# Substitutions in a nanobody designed against UPF0125 protein Alvin_2268

The target, UPF0125 protein Alvin_2268 from Chromatiaceae: MTEYLQISVAYVGTDGQALRALEVRTGTSVREAIEQCGLLDQFPEIDLDANKVGIFGKLAKLDQAVEEGDRIEIYRPLIADPKTARKRRAA

The starting nanobody (VHH): EVQLVESGGGLVQPGRSLTLSCAASGSLSDYDIYGWYRQAPGKQRELVAAIAMKYKKYADSVKGRFTISRDNAKNSIYLQMNSLRPEDTALYYCARREVNDIDQGYWGQGTQVTVSS

Folding the sequences together gives this model.
């Protein structure tokens, strides 16, 4: 028996943004979900070895299985400027 | 720039209900994650519920009892808490987390929920 999950993947880049809803098989990893959703083709700057990913704002591992209703986020890469990194904190 | 103001906390008996409200100073984002977090004394802050557009997630301990929702016209996020238990006692925070910045978003000041006989 094959079960399918409804998930979504979001990315906000410098030149555009997208949110992709998709259906994946139970057991699909975060990496596999991102590869299936088409964002890597649309945003060639995404590099899963450099961009961290998360689910509902919590860091996730690429080999982690997704769950029903998950919202995956692809975060921008670490900025090397310490001044800019410190200014990202909430007020 | 962005402010979040929680309300609706209080002292209630076990088994009762409360609704928490979070008013945002500006329009709600379709991309950002809004959520309720809680922190009991001596414990780490934990996610209770999150909403990103229509997608919702709940901590296992509150599934079936709590419901998160959003109202774009009122720039507000809600947490309906039913069948409250003493272990739900905590300071509850509303948060807005940016979709592409794991380090942070914006947090409210918190509203206390105490569940006691």
């Amino acid at each position: 028996m094959t079960e399918y999950l409804q998930i979504s993947v979001a990315y906000v880049g410098t030149d555009g943004q997208a949110l992709r809803a998709l259906e994946v098989r139970t057991g699909t990893s975060v990496r596999e979900a991102i590869e299936q959703c088409g964002l890597l083709d649309q945003f060639p700057e995404i590099d899963l070895d450099a961009n961290k990913v998360g689910i509902f704002g919590k860091l996730a591992k690429l080999d982690q299985a997704v769950e029903e209703g998950d919202r995956i986020e692809i975060y921008r890469p670490l900025i090397a400027d310490p001044k800019t990194a410190r200014k990202r904190r909430a007020a | 720039e962005v402010q979040l103001v929680e309300s609706g906390g209080g002292l209630v008996q076990p088994g009762r209900s409360l609704t928490l409200s979070c008013a945002a100073s500006g329009s709600l984002s379709d991309y950002d994650i809004y959520g309720w977090y809680r922190q009991a004394p001596g414990k780490q802050r934990e996610l209770v519920a999150a909403i990103a557009m229509k997608y919702k997630k709940y901590a296992d301990s509150v599934k079936g009892r709590f419901t998160i929702s959003r109202d774009n016209a009122k720039n507000s996020i809600y947490l309906q808490m039913n069948s409250l238990r003493p272990e739900d006692t905590a300071l509850y925070y509303c948060a807005r987390r940016e979709v592409n910045d794991i380090d942070q978003g914006y947090w409210g000041q918190g509203t206390q929920v105490t569940v006691s006989s």

The site comprises target strand residues Ser8, Ala10, Tyr11, Val12, Gln17, Ala18, Leu19, Ala21, Arg71, Glu73 and Ile74, together with loop residues Phe56, Gly57, Leu59, Gly69, Tyr75 and Arg76. The binder meets it with all three binding loops, CDR1, CDR2 and CDR3. Numbering is sequential along each chain and follows no antibody scheme.

All structures and outcomes here are computational predictions about the interface, not measurements. Each trial makes one or more substitutions in the binder and is compared with the incumbent, the best design up to that point.

Trial 1. M53D, in CDR2, is favored by the calculation and becomes the incumbent. Met53 rests against target Leu19, whereas the shorter, charged Asp53 has no stable partner. Binder Gln104 also loses its contact with target Ala90. Aspartate may suit a partly exposed position, but these contact losses do not explain the gain.

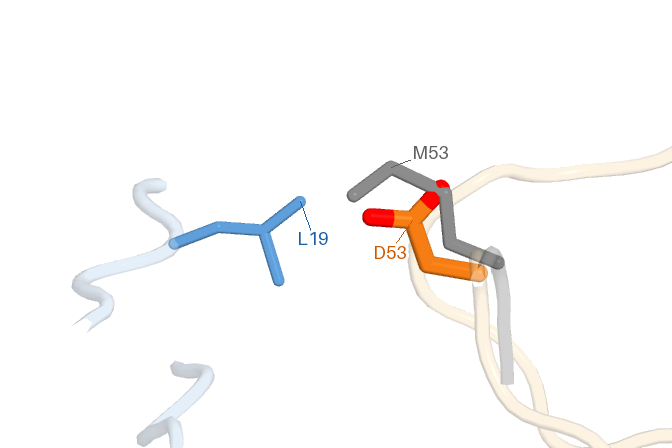
M53D beside target Leu19, with the old side chain in gray, the new one in orange and the target in blue. Each close-up shows one of several predicted models, with close polar atoms joined by dashes; some don't hold up in repeat predictions, and the text doesn't count them.

Trial 2. Y31N/D103T is strongly disfavored, and the incumbent stands. In CDR1, Tyr31 lies across target Val12, Gln17, Ala18 and Leu19, while Asp103 in CDR3 holds no lasting contact. The variant cannot be placed reliably on the target. Loss of the aromatic ring is the likelier cause, although the two substitutions are not separated.

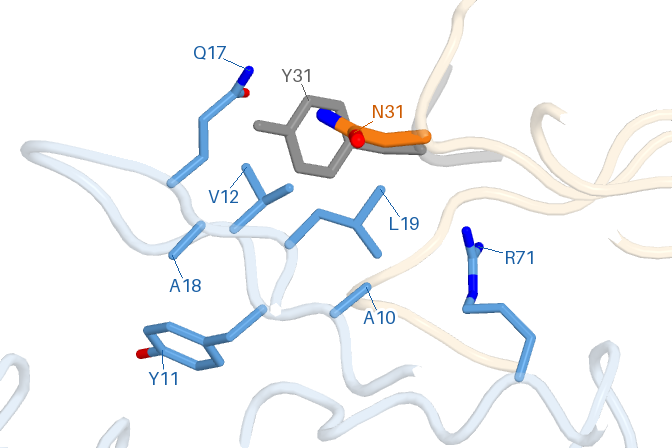
Y31N with target Val12, Gln17, Ala18, Leu19 and Arg71.

Trial 3. D101E/I102L, both in CDR3, is favored and carried forward. Asp101 only grazes target Tyr75 in the incumbent, and Glu101 is similarly marginal at target Arg88. Leu102 keeps the isoleucine's contacts with target Leu59 and Tyr75. The clearer change is next door, where binder Asn100 gains hydrogen bonds to the backbone of target Val12 and Arg76. Either substitution may help position the loop for these bonds.

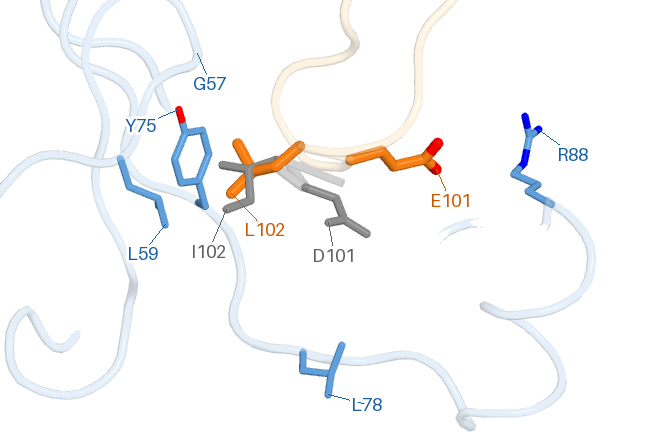
D101E/I102L with target Gly57, Leu59, Tyr75, Leu78 and Arg88.

Trial 4. D53N/N100W gives a variant that the calculation strongly disfavors. Position 53 brushes target Leu19 with either side chain. Trp100 lies against target Val12 and Arg76 and bonds to Arg76 through its main chain, but the asparagine's side-chain hydrogen bonds are gone. Binder Asp30, Tyr55 and Val99 also lose contacts. A bulky ring appears to be a poor exchange for a small amide here.

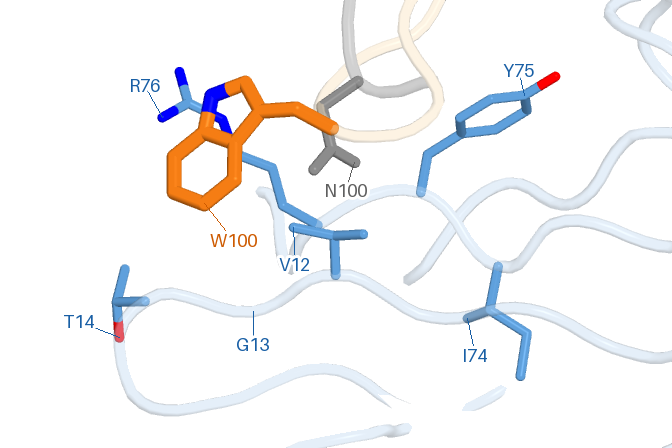
N100W among target Val12, Ile74, Tyr75 and Arg76.

Trial 5. N100L/L102I is disfavored by a wide margin. Ile102 retains the contacts with target Leu59 and Tyr75. Leu100 touches target Val12 and Arg76 but, though close to asparagine in size, has no polar group to bond with their backbone, which plausibly accounts for the decline. Binder Asp30 also loses its backbone hydrogen bond to target Arg71, and binder Val99 leaves target Tyr75.

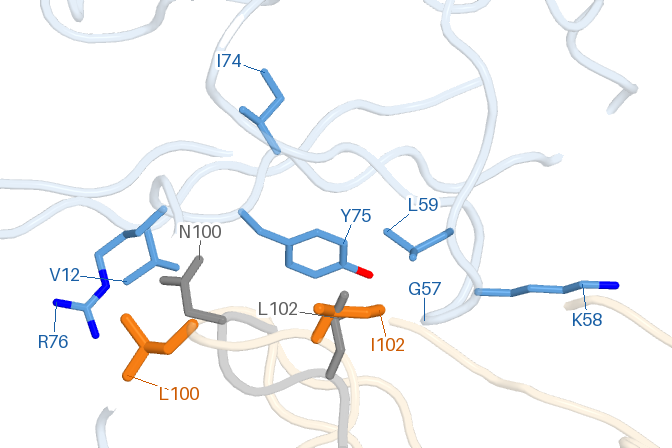
N100L/L102I with target Val12, Leu59, Tyr75 and Arg76.

Trial 6. Y31T/N100Q is heavily disfavored. Thr31 still reaches target Val12 and Leu19 but gives up Gln17 and Ala18. Gln100 keeps an amide, one carbon farther out, yet does not reproduce the asparagine's side-chain bonds. The binder shifts on the target, and its Asp30, Tyr55 and Arg97 lose interactions. Both substitutions may contribute.

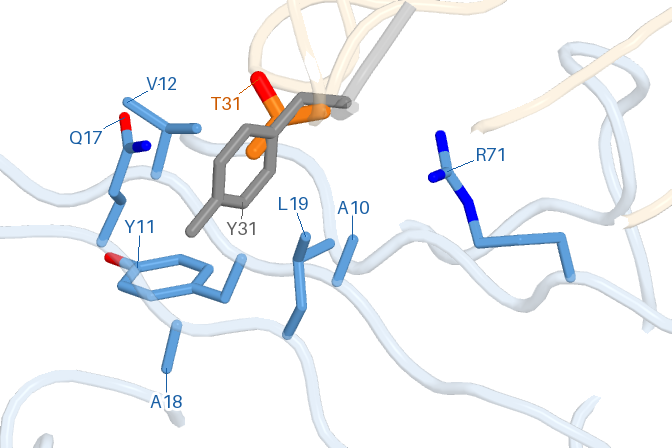
Y31T facing target Val12, Gln17, Ala18, Leu19 and Arg71.

Trial 7. Y31F is disfavored by the calculation. Phe31 covers the same target residues as tyrosine but lacks the hydroxyl, so the hydrogen bond to the backbone of target Ala18 disappears. Binder Tyr55 and Val99 also part from target Arg71 and Tyr75, respectively. This single substitution suggests that the hydroxyl adds something beyond the ring's packing.

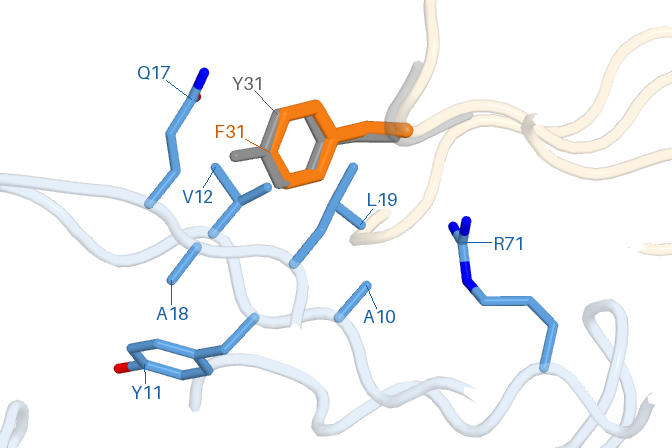
Y31F alongside target Val12, Gln17, Ala18 and Leu19.

Trial 8. With D53Y/Q104Y, the design is strongly disfavored. Tyr53 settles against target Leu19, while in CDR3 Tyr104 loses the contact that glutamine makes with target Arg88. Binder Tyr55 comes away from target Phe56 and Gly69, and binder Asp30 no longer bonds to target Arg71. The added bulk may disturb neighboring packing, but neither tyrosine can be singled out.

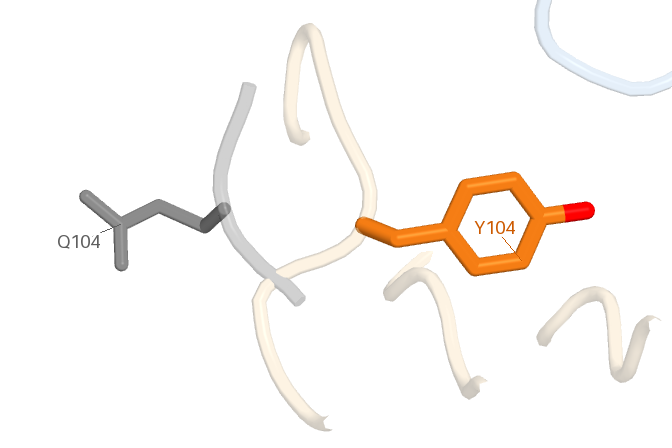
Q104Y, with the old binder laid onto the new pose and no target residue near enough to draw.

Trial 9. V99F/E101D is favored and supplies the new incumbent. In CDR3, Val99 contacts target Val12, Glu73 and Tyr75, and Phe99 keeps these while extending to Ala10, Tyr11 and Arg71. Position 101 returns to aspartate and gives up a faint contact with target Arg88. The ring's broader coverage of the strands probably outweighs the loss of contacts from binder Asp30 to target Arg71 and from binder Tyr55 to target Gly69, though this pair does not isolate it.

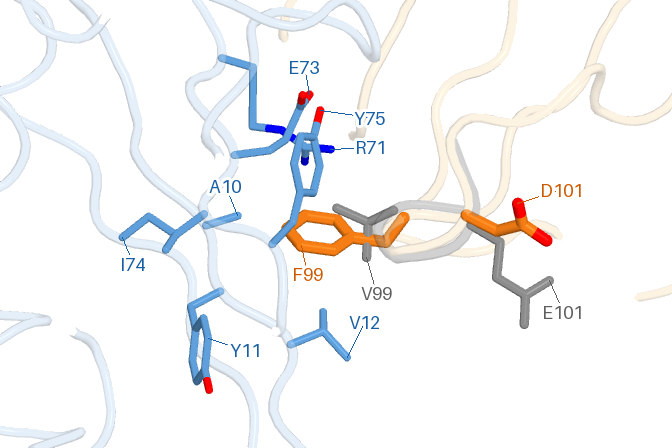
V99F/E101D with target Ala10, Tyr11, Val12, Arg71, Glu73 and Tyr75.

Trial 10. D103S leaves the outcome essentially unchanged and is not retained. Neither aspartate nor serine engages the target consistently, so the charge at this CDR3 position appears to matter little.

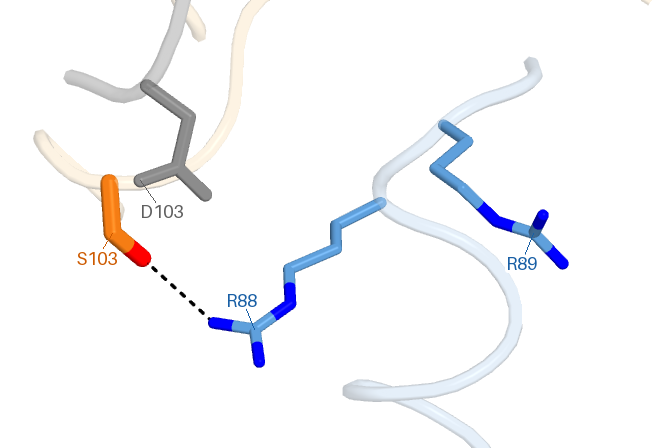
D103S near target Arg88 and Arg89.

Trial 11. N100D is strongly disfavored by the calculation. Asp100 forms a salt bridge with target Arg76 but loses the hydrogen bonds to the backbone of Val12 and Arg76. Aspartate has nearly the shape of asparagine, yet its carboxylate cannot donate a hydrogen bond. The site appears to need a donor more than a complementary charge, and a regained contact between binder Tyr55 and target Gly69 does not compensate.

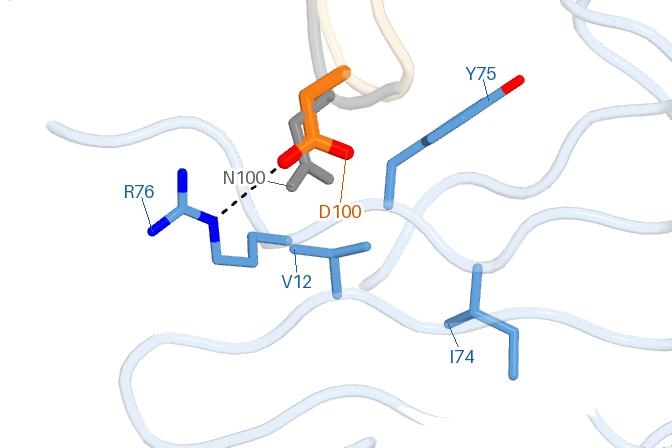
N100D with target Val12, Ile74, Tyr75 and Arg76.

Trial 12. Y31I/Q104E comes out disfavored. Tyr31 now spans target Ala10, Val12, Gln17, Ala18 and Leu19, of which Ile31 keeps only Val12, although the main-chain bond to target Arg71 survives. Position 104 has no persistent partner in either design. The reduced coverage is the probable cause, suggesting that hydrophobicity alone is insufficient at position 31.

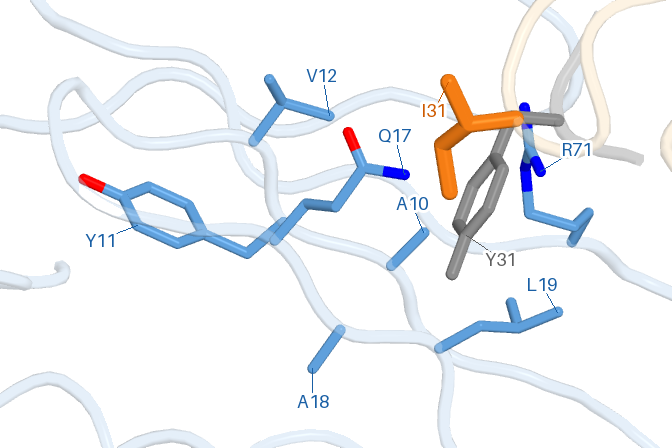
Y31I opposite target Ala10, Val12, Gln17, Ala18 and Leu19.

Trial 13. K56T, in CDR2, is neither favored nor disfavored, so the incumbent keeps Lys56. Both side chains merely skim target Phe56 and Gly69, consistent with a peripheral position where length and charge count for little.

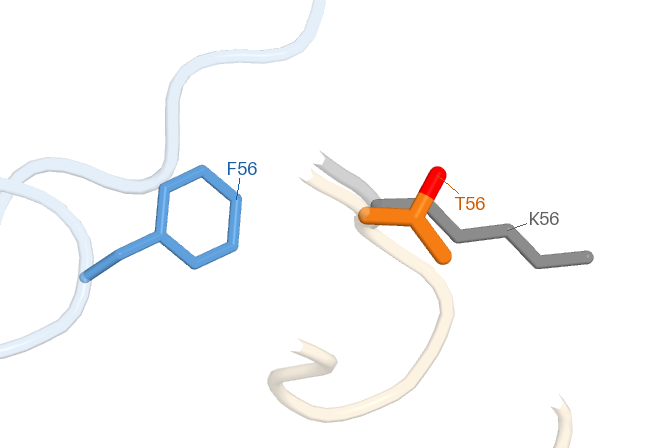
Binder substitution K56T beside target Phe56.

Trial 14. D103G makes no appreciable difference and is set aside. Gly103, like Asp103, has no settled contact with the target. Together with the serine result, this suggests that the side chain is dispensable for the modelled interface.

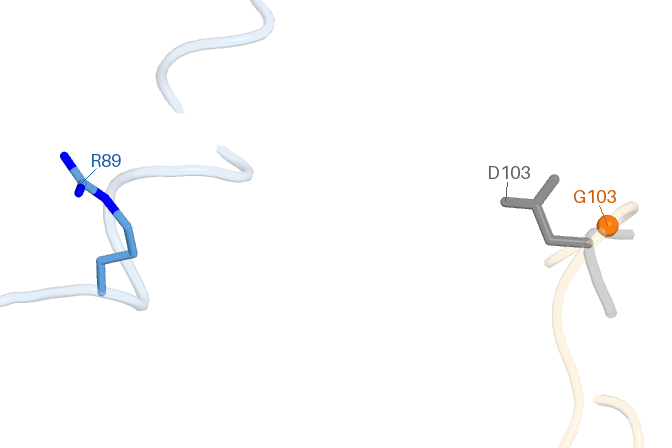
D103G near target Arg89.

Trial 15. For K57M/E98Q, the calculation shows no clear preference, and the incumbent remains. In CDR2, Met57 leans on target Phe56 as Lys57 does, presumably because both offer a long, largely nonpolar chain to the ring. Position 98 in CDR3 makes no regular contact as either glutamate or glutamine.

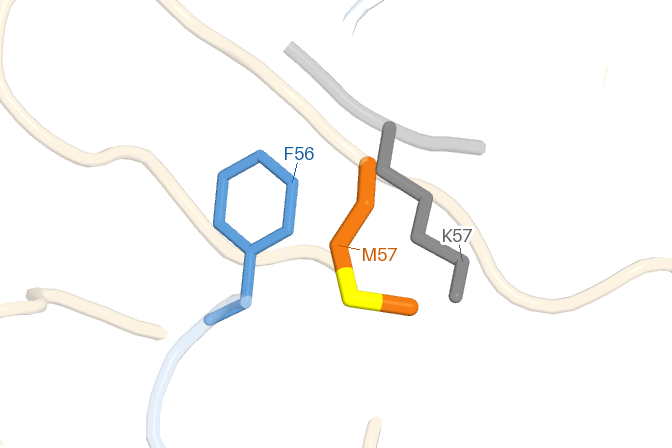
K57M next to target Phe56.

Trial 16. N100E is sharply disfavored. Glu100 touches target Val12 but forms neither the asparagine's hydrogen bonds nor a salt bridge with target Arg76. Binder Ile33, Ala50 and Tyr55 lose contacts with target Gly57, Phe56 and Arg71, respectively, although binder Asp30 regains its bond to Arg71. As with aspartate, the missing donor is a likely cause, here combined with extra length.

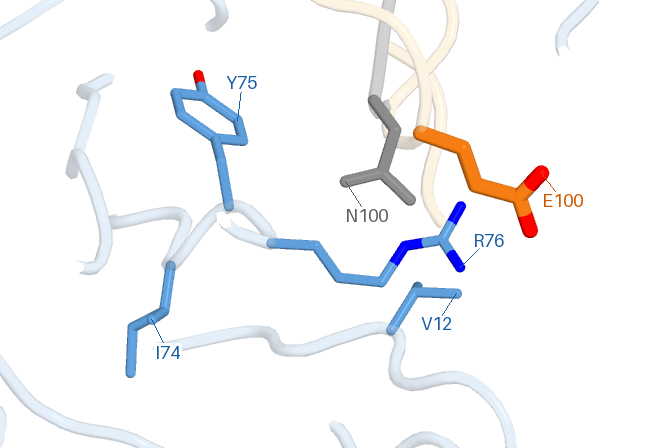
N100E among target Val12, Ile74, Tyr75 and Arg76.

Trial 17. Y31E/K57L is disfavored by a large margin. No dependable binding geometry emerges, so the new contacts are unknown. Glutamate replaces a ring that covers a largely nonpolar patch around target Val12 and Leu19, while leucine replaces the lysine resting on target Phe56. Because position 57 tolerates methionine, Y31E is the more probable cause, though leucine is not tested alone.

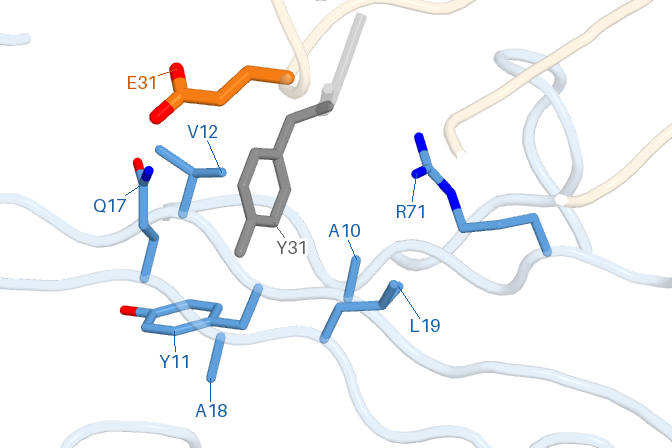
Y31E, with the variant laid onto the earlier design's pose, near target Val12, Gln17, Ala18 and Leu19.

Trial 18. Y31Q/F99L yields a strongly disfavored design. In the incumbent, the rings of Tyr31 and Phe99 both meet target Ala10 and Val12. With both replaced, the binder's placement is too uncertain to assign contacts. Removing so much aromatic surface from one patch is a reasonable explanation, but each substitution's share is unknown.

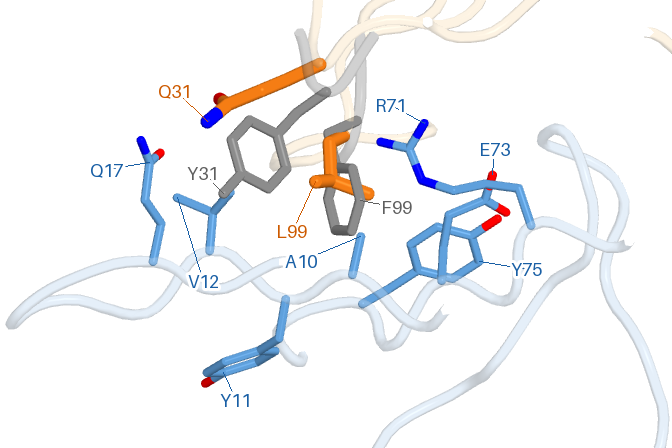
Y31Q/F99L with target Ala10, Val12, Gln17, Arg71, Glu73 and Tyr75.

Trial 19. F99V is disfavored by the calculation, and Phe99 stays. Valine holds target Val12, Glu73 and Tyr75 but falls short of Ala10, Tyr11 and Arg71. Binder Asp30 and Tyr55 recover the contacts lost in trial 9 without making up the difference. This reversal isolates position 99 and supports crediting phenylalanine for that earlier gain.

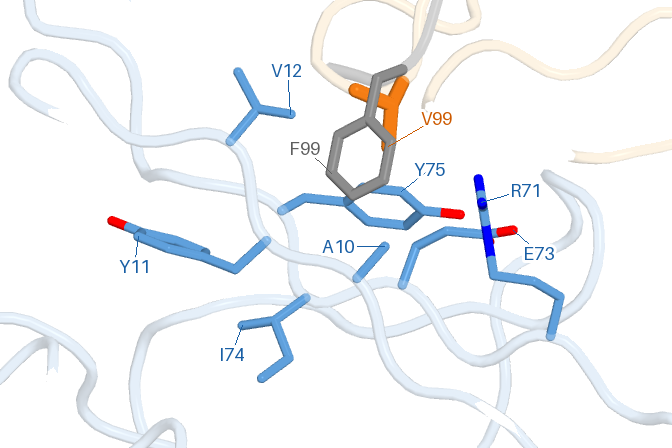
F99V with target Ala10, Tyr11, Val12, Arg71, Glu73 and Tyr75.

The best design overall is the incumbent from trial 9: EVQLVESGGGLVQPGRSLTLSCAASGSLSDYDIYGWYRQAPGKQRELVAAIADKYKKYADSVKGRFTISRDNAKNSIYLQMNSLRPEDTALYYCARREFNDLDQGYWGQGTQVTVSS

It differs from the start by M53D/V99F/I102L and is strongly favored over it. Its interface is predicted with moderate confidence.

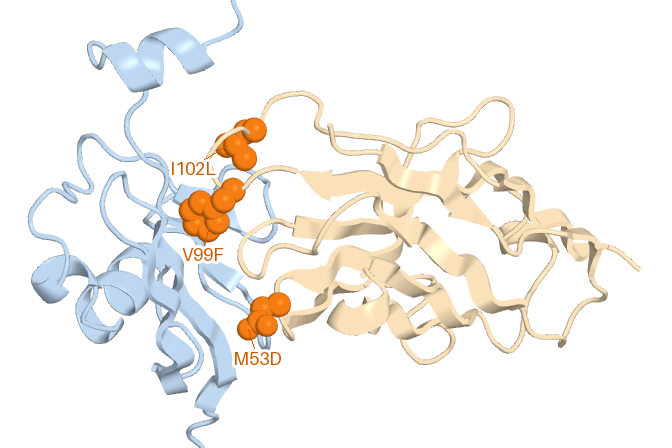
The whole final complex, with the target in pale blue, the binder in pale orange and the side chains that differ from the start as orange spheres.

Against this target, the predictions favor a binder with two aromatic rings over the strands and a small amide beside them. Tyr31 covers target Ala10, Val12 and Gln17 through Leu19, and every variant replacing it fares worse, even with phenylalanine. Phe99 is preferred to valine and reaches from target Ala10 to Tyr75. Asn100 appears to have the length and donor chemistry needed to bond with the backbone of target Val12 and Arg76. Around these, binder Ile33, Ala50, Ala52, Tyr55 and Lys57 present nonpolar surface to target Phe56, and binder Leu102 supplies an aliphatic contact with target Leu59 and Tyr75. Aspartate is preferred to methionine at binder position 53, for reasons the contacts leave open.

The predictions weigh against nonaromatic residues at binder position 31, a smaller side chain at 99, and tyrosines introduced together at 53 and 104. They also disfavor an acid at 100, despite the nearby target arginine, while tryptophan, leucine and glutamine there fare poorly in the pairs tested. Binder positions 56, 57, 98 and 103 tolerate the substitutions tried, with no expected gain in binding.